Client: The target is a Gfo/Idh/MocA family oxidoreductase from Bacillota.

Target sequence: MEVIIMNVGFIGAGKVGCSFGKYFQEHKIQVTGFYSKSEDSSLAASNFTSSKQYLNLRELVDENDTIFITTPDGQIQEVWQKIKNYQIKNKLICHCSGAISSDIFSNIQDYGAYGYSVHPMFSISDKYNSYKKLKKSFIT

Starting minibinder: MTIPEKFLESFLEDLKDDEEARKKLREAFEEILKKVEKEYGGKPLSLAEERAKILKIIMALLEEPIPLFEEYEKKKSQ

Backbone model:
């Protein structure tokens, strides 16, 4: 049986990033930690998920095979422009915008990486919190 | 177990006292697998592509259980 290992790091430490991080962690995906321009936000996210606060963006990218960009839509291209010059071969680079395709990761194939757009039709934080409330009501 | 199977088992545990809901969730999972295999099938995948496939499955599983749990709660409150 072949087992795929996923290590996920988050660029963006707001509600969306925290909700994905907690959801993945509760379901056995390794979440290594969070980077944010706001050190207070990445500290809060790392404490919430019992994961690493990355103070260095390159370190987050180097330690993870899967990079989740959960910054606001207007910042996704800026993040891509920074990390594309890191060692990203064979990495999965994701964003969570329903308004932007993975084509925002311009020339990603030239770097040997793969871009993916995760398109929930609703806010992941709202739906996950609603799910957790329902889950608790089923447990006697 | 694979990552998607671990996700499914977590949701099935939440439905452990309703075999019909568990059956519906397993059927939804099989439909998700069929759709994703059709999208990615027929060729070898890189590790990054395998991880994207996994993410697609687990994101679909995030959306499927909420209707089942909402209907289950309605039955309990009758």
């Amino acid at each position: 049986m072949e087992v795929i290992i996923m290590n996920v790091g988050f660029i963006g430490a707001g509600k969306v990033g925290c909700s994905f991080g907690k959801y993945f962690q509760e379901h056995k995906i390794q979440v290594t930690g969070f980077y944010s321009k706001s050190e207070d936000s990445s500290l809060a996210a790392s404490n919430f998920t019992s994961s690493k606060q990355y103070l260095n963006l390159r370190e987050l990218v180097d330690e993870n095979d899967t990079i989740f960009i959960t910054t606001p839509d207007g910042q996704i291209q800026e993040v891509w422009q920074k990390i594309k010059n890191y060692q990203i071969k064979n990495k999965l680079i994701c964003h969570c915008s329903g308004a932007i395709s993975s084509d925002i990761f311009s020339n990603i194939q030239d770097y040997g990486a793969y871009g993916y757009s995760v398109h929930p039709m609703f806010s992941i934080s709202d739906k996950y919190n609603s799910y957790k409330k329902l889950k608790k009501s089923f447990i006697t | 177990m694979t990552i998607p199977e671990k996700f499914l088992e977590s949701f099935l545990e939440d439905l452990k006292d309703d075999e019909e809901a568990r059956k519906k969730l397993r059927e939804a999972f099989e439909e998700i697998l069929k759709k994703v295999e059709k999208e990615y099938g027929g060729k070898p995948l890189s590790l990054a592509e395998e991880r994207a496939k996994i993410l697609k499955i687990i994101m679909a599983l995030l959306e499927e259980p909420i209707p089942l749990f909402e209907e289950y709660e309605k039955k309990k409150s009758q």

Every structure and binding outcome here comes from computation rather than experiment.

In the first step, binder E73, in helix 3, only grazes target L134. If E73L were the only difference from the starting baseline, would binding remain the same?

Consultant: Yes, it is predicted to stay about level. Leucine settles against L134, but that contact apparently adds little, so the baseline keeps E73.

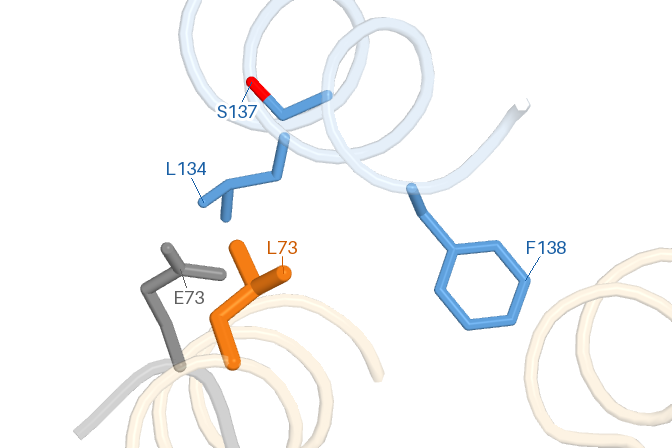
E73L near target L134, S137 and F138, with the old side chain gray, the new one orange and target residues blue. Here and below, any dashes link polar atoms that lie close in one sampled model; only those that persist from model to model count as bonds in the text.

Client: Binder F11, in helix 1, rests on target Y23, H27 and Y131, and L62, in helix 3, on Y23 and I124. Does the F11I and L62M variant bind less or more avidly?

Consultant: More avidly, by prediction, and both enter the baseline. I11 only brushes Y23 and H27, while M62 meets target F20 and Y23. Flexible methionine may suit that aromatic surface, but neither replacement can be credited separately.

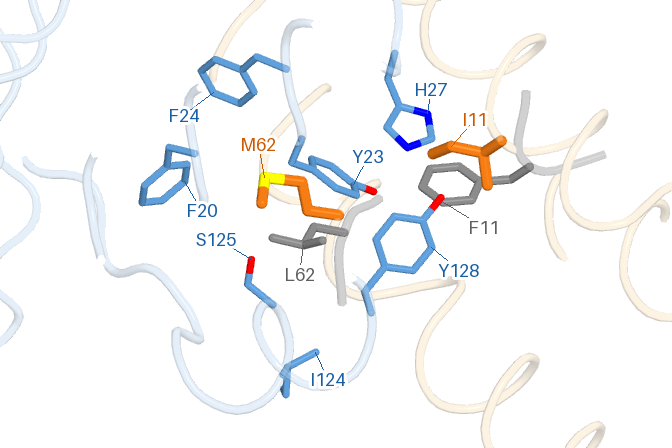
F11I and L62M with target F20, Y23, H27 and I124.

Client: Binder F7, in helix 1, lies against target Y23, H27 and I29. Would F7Q be a gain or a loss?

Consultant: A predicted gain, and it is carried forward. Glutamine hydrogen-bonds to Y23, while binder I3 regains target M6 and M62 reaches I124. A polar partner for the tyrosine seems more useful here than a bulky ring.

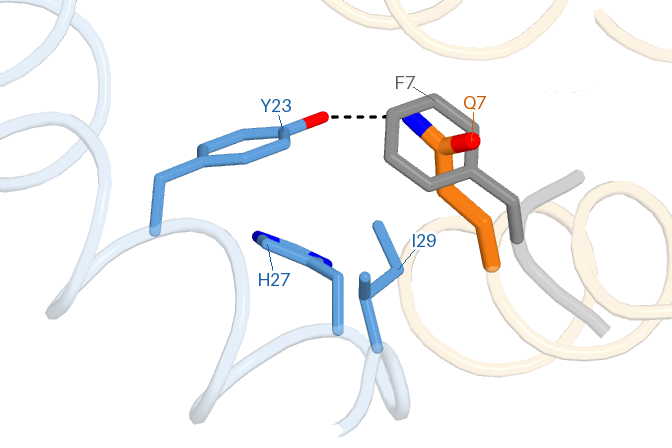
F7Q with target Y23, H27 and I29.

Client: Binder M62 now touches target F20, Y23 and I124. How does binding shift, if at all, with M62F?

Consultant: It shifts downward in the model, so M62 stays. Of those partners, phenylalanine keeps only Y23. A rigid ring probably cannot follow this surface as an aliphatic chain can.

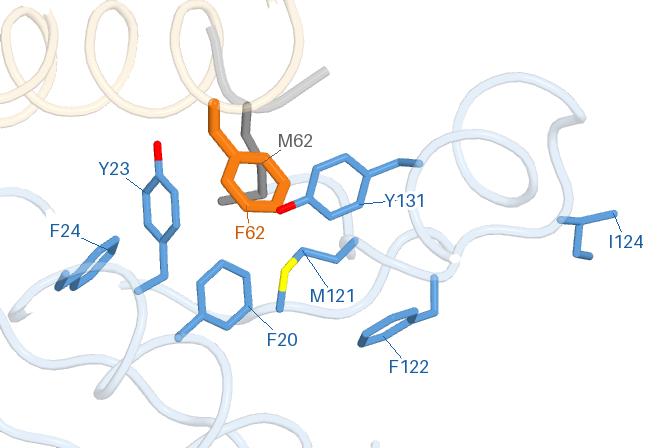
M62F with target F20, Y23 and I124.

Client: Binder L55, in helix 3, sits against target F68, L92 and Y116. What happens with L55P?

Consultant: Predicted binding deteriorates sharply, and no reliable bound arrangement emerges. Proline lacks leucine's hydrophobic reach and a backbone hydrogen-bond donor, so it probably disrupts both the contact and the helix. L55 stays.

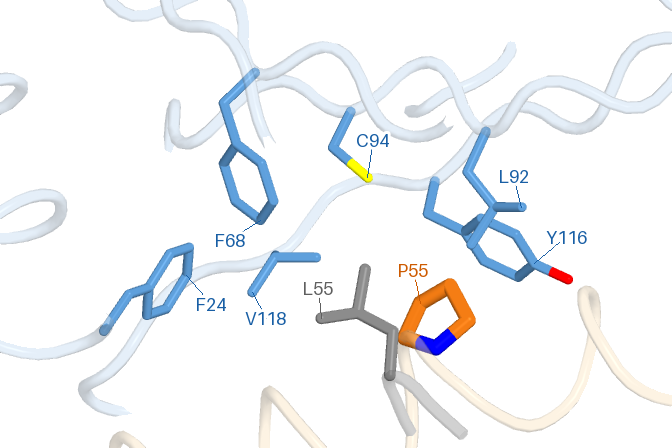
L55P with target F68, L92 and Y116.

Client: In helix 1, binder S10 hydrogen-bonds to target H27 and the backbone of E26, and I11 skims Y23, H27 and Y131. With S10E and I11F, would binding remain the same?

Consultant: No, it is expected to fall steeply, and neither is kept. The binder repositions, with E10 forming a salt bridge to target K28 and F11 leaning on H27. Losing serine's short hydrogen bonds may be costly, though the two effects cannot be separated.

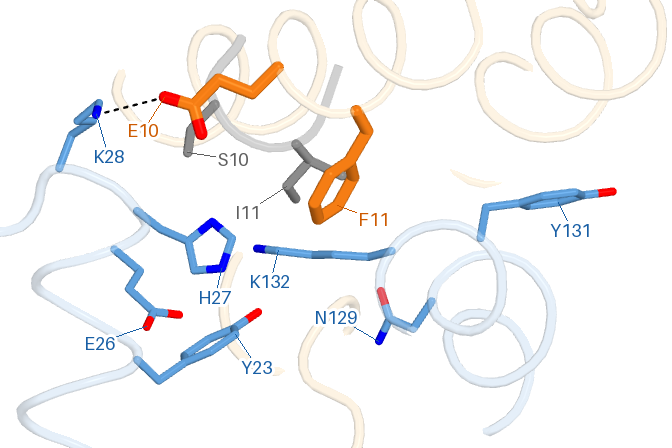
S10E and I11F with target Y23, E26, H27 and K28.

Client: Binder E49, in helix 3, rests against target Y114. Does E49G bind less or more avidly?

Consultant: Far less avidly, the model says, so E49 remains. Glycine scarcely reaches target Y116, the binder moves, and Q7 loses its bond to Y23. Glycine removes the side chain and tends to loosen helices, and either could contribute.

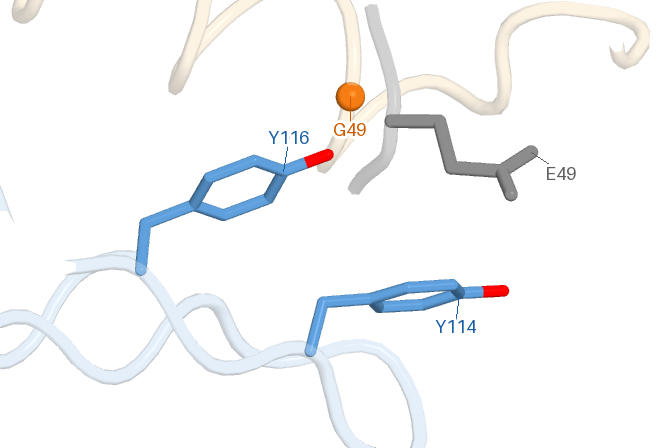
E49G with target Y114 and Y116.

Client: Binder I54, in helix 3, contacts target I4. Is I54L a gain or a loss?

Consultant: A large predicted loss, and it is dropped. Leucine still touches I4, so the contacts don't explain the result. Isoleucine's particular branching may matter.

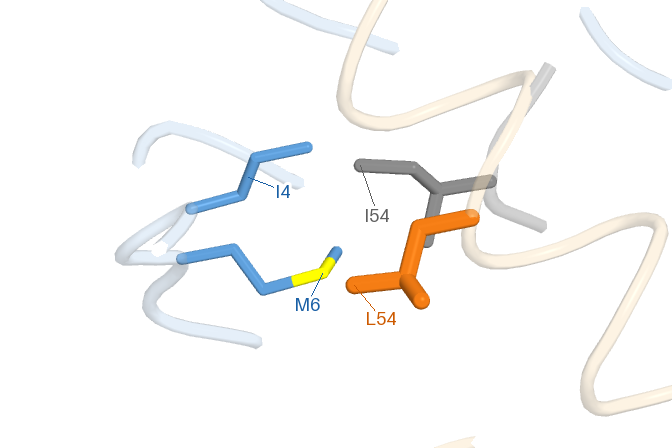
I54L with target I4 and M6.

Client: Binder F69, late in helix 3, meets target Y131, L134 and F138. How does F69Y shift binding?

Consultant: It hardly shifts in the prediction, and the baseline stands. Tyrosine holds no lasting target contact, while binder E63 picks up target M121. That suggests F69's contacts are dispensable.

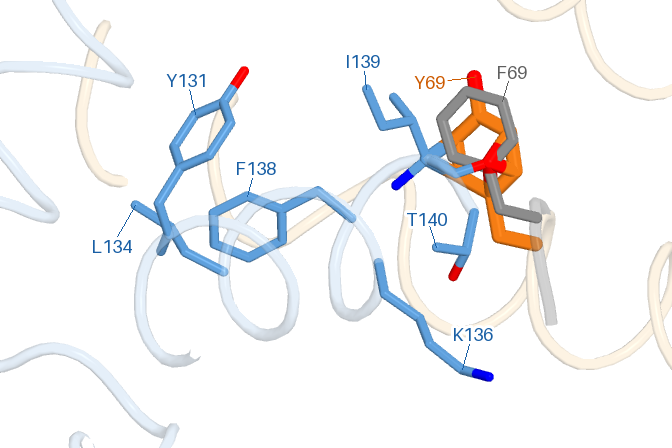
F69Y with target Y131, L134 and F138.

Client: Binder R51, in helix 3, forms a salt bridge with target D65, hydrogen-bonds to the I5 backbone and lies against M6. What happens with R51Q?

Consultant: Computed binding deteriorates greatly, so R51 is retained. Glutamine hydrogen-bonds to target T66 instead, and the binder sits differently. Arginine's length and positive charge probably anchor this region in a way a shorter, neutral side chain cannot.

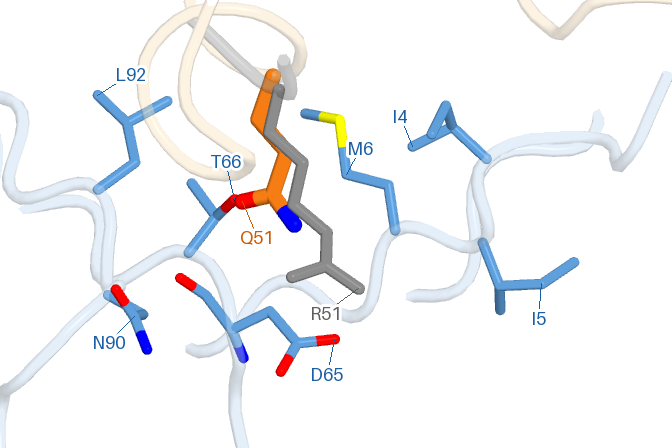
R51Q with target I5, M6, D65 and T66.

Client: Binder Q7 hydrogen-bonds to target Y23, and E49 touches Y114. Would binding remain the same with Q7E and E49N?

Consultant: No, a large decrease is predicted, and both are discarded. In an altered placement, E7 hydrogen-bonds to target H27 and Y128, while N49 touches Y114 and bonds to Y116. These bonds apparently cannot make up for the earlier ones at Y23 and E26, but either replacement could be responsible.

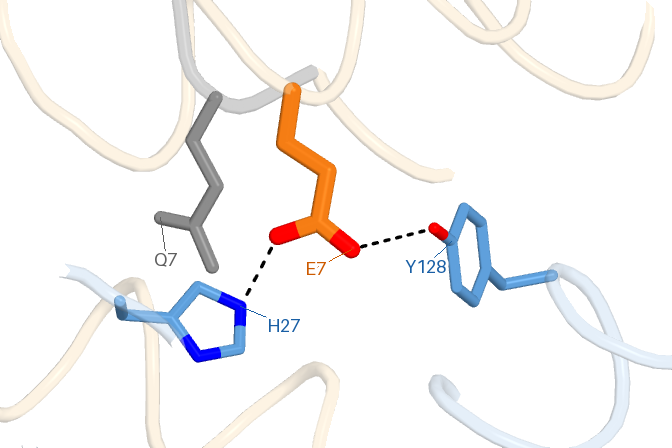
Q7E with target H27 and Y128, the old binder laid onto the new pose.

Client: Binder S10 bonds to target E26 and H27, and M62 touches F20, Y23 and I124. Does S10E with M62F bind less or more avidly?

Consultant: Much less avidly, by prediction, with no trustworthy complex to inspect. Neither is adopted. M62F alone costs less, which suggests that glutamate at position 10 adds harm.

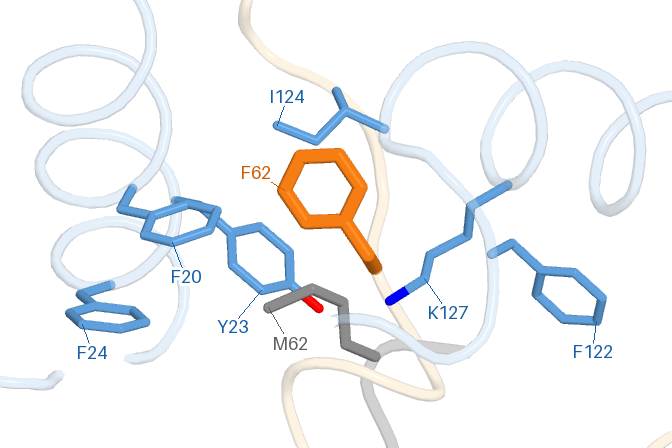
M62F with target F20, Y23 and I124.

Client: Take the same S10, along with G42, a binder loop residue without a stable target contact. Are S10E and G42S a gain or a loss?

Consultant: A heavy predicted loss, again without a dependable placement, so the baseline holds. Every variant with S10E fares badly, perhaps because glutamate is too long for serine's bonds. It never appears alone, though, and losing a loop glycine could also matter.

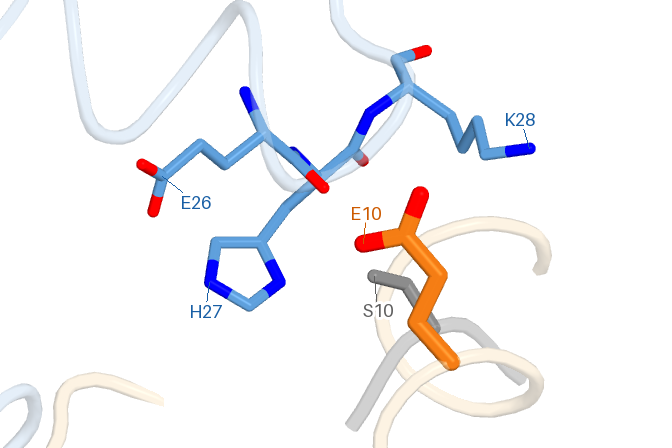
S10E with target E26, H27 and K28, the variant laid onto the earlier design's pose.

Client: Binder A48, in helix 3, touches target N90. How does binding shift with A48E?

Consultant: Predicted binding stays about where it is, and A48 remains. Glutamate keeps N90 and reaches target Y114, while binder F69 and Y72 lose target F138. There seems to be room for a longer side chain, with no net benefit.

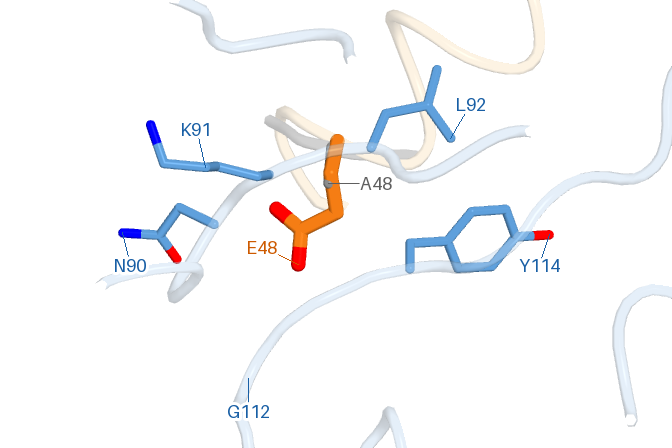
A48E with target N90 and Y114.

Client: Binder M1, at the N-terminal tip, has no persistent target contact. What happens with M1Q?

Consultant: Modelled binding deteriorates badly, and it is not kept. Glutamine touches the target's own M1, the binder moves, and S10 loses its bond to the E26 backbone. Why such a peripheral replacement moves the binder is unclear.

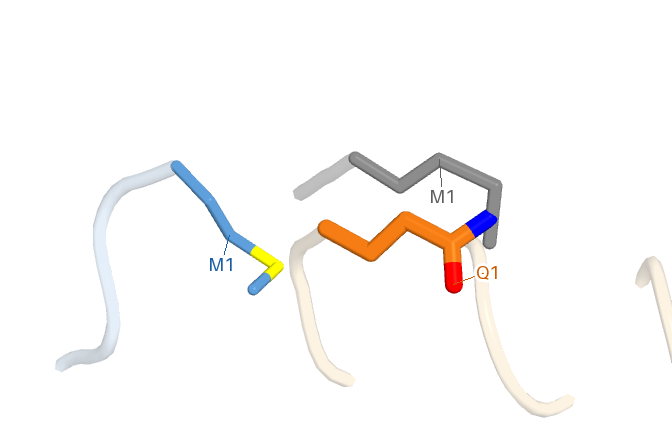
Binder M1Q with target M1, the old binder laid onto the new pose.

Client: Binder D14, in helix 1, hydrogen-bonds to target Y131 and forms a salt bridge with K135. Would binding remain the same with D14F?

Consultant: Yes, roughly, according to the prediction, so D14 stays. Phenylalanine lies against target K135 and F138, while binder F69 loses F138. Nonpolar contact may offset the lost polar bonds.

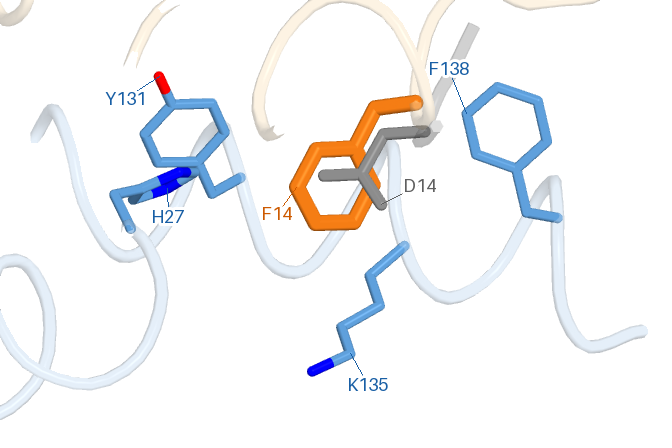
D14F with target Y131, K135 and F138.

Client: Binder P65, in helix 3, makes no steady contact with the target. Does P65Y bind less or more avidly?

Consultant: Far more avidly, the model predicts, and it joins the baseline. The tyrosine rests against target Y23. The added aromatic contact is a plausible cause, and removing proline may also steady the helix.

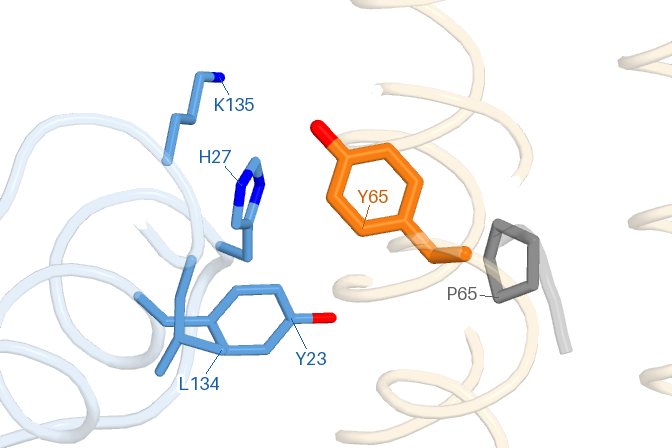
P65Y with target Y23 and H27.

Client: Which design is best overall?

Consultant: The one carrying F7Q, F11I, L62M and P65Y. Its predicted binding is far better than the start's, and its interface is modelled with confidence.

Final sequence: MTIPEKQLESILEDLKDDEEARKKLREAFEEILKKVEKEYGGKPLSLAEERAKILKIIMALMEEYIPLFEEYEKKKSQ

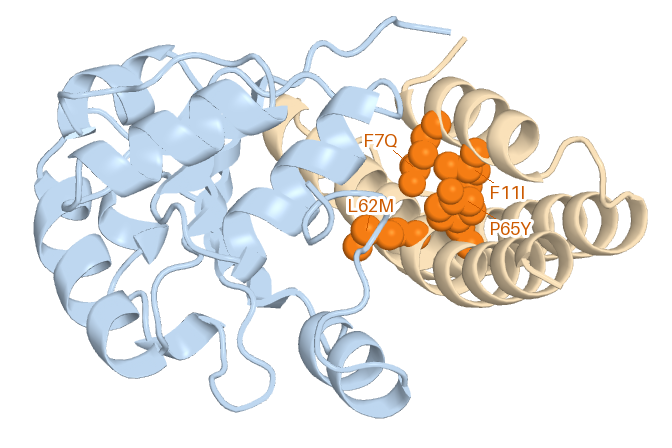
The final complex, with the target pale blue, the binder pale orange and side chains that differ from the start as orange spheres.

Client: What does this target want from a binder?

Consultant: The predictions favor surrounding Y23, on a target helix, with a neutral hydrogen-bonding glutamine at binder position 7, a flexible methionine at 62 and an aromatic tyrosine at 65. Isoleucine at 11 joins them, although its benefit is never isolated from M62's. Nearby, a small serine at 10 bonds to target H27 and the E26 backbone.

Along helix 3, they favor arginine at 51 for target D65 and the I5 backbone, isoleucine at 54 for I4, and leucine at 55 for F68. Binder M59 also covers target F20, F24 and V118, though it is never varied. E49 and M1 are best retained, even though neither is among the final contacts. Binder positions 14, 48, 69 and 73 tolerate the replacements tried.

The predictions disfavor proline at 55 or 65, glycine at 49, glutamine at 51, leucine at 54, phenylalanine at 62 and probably glutamate at 10. New hydrogen bonds or salt bridges are no reason to keep a replacement when the binder leaves its original placement to make them.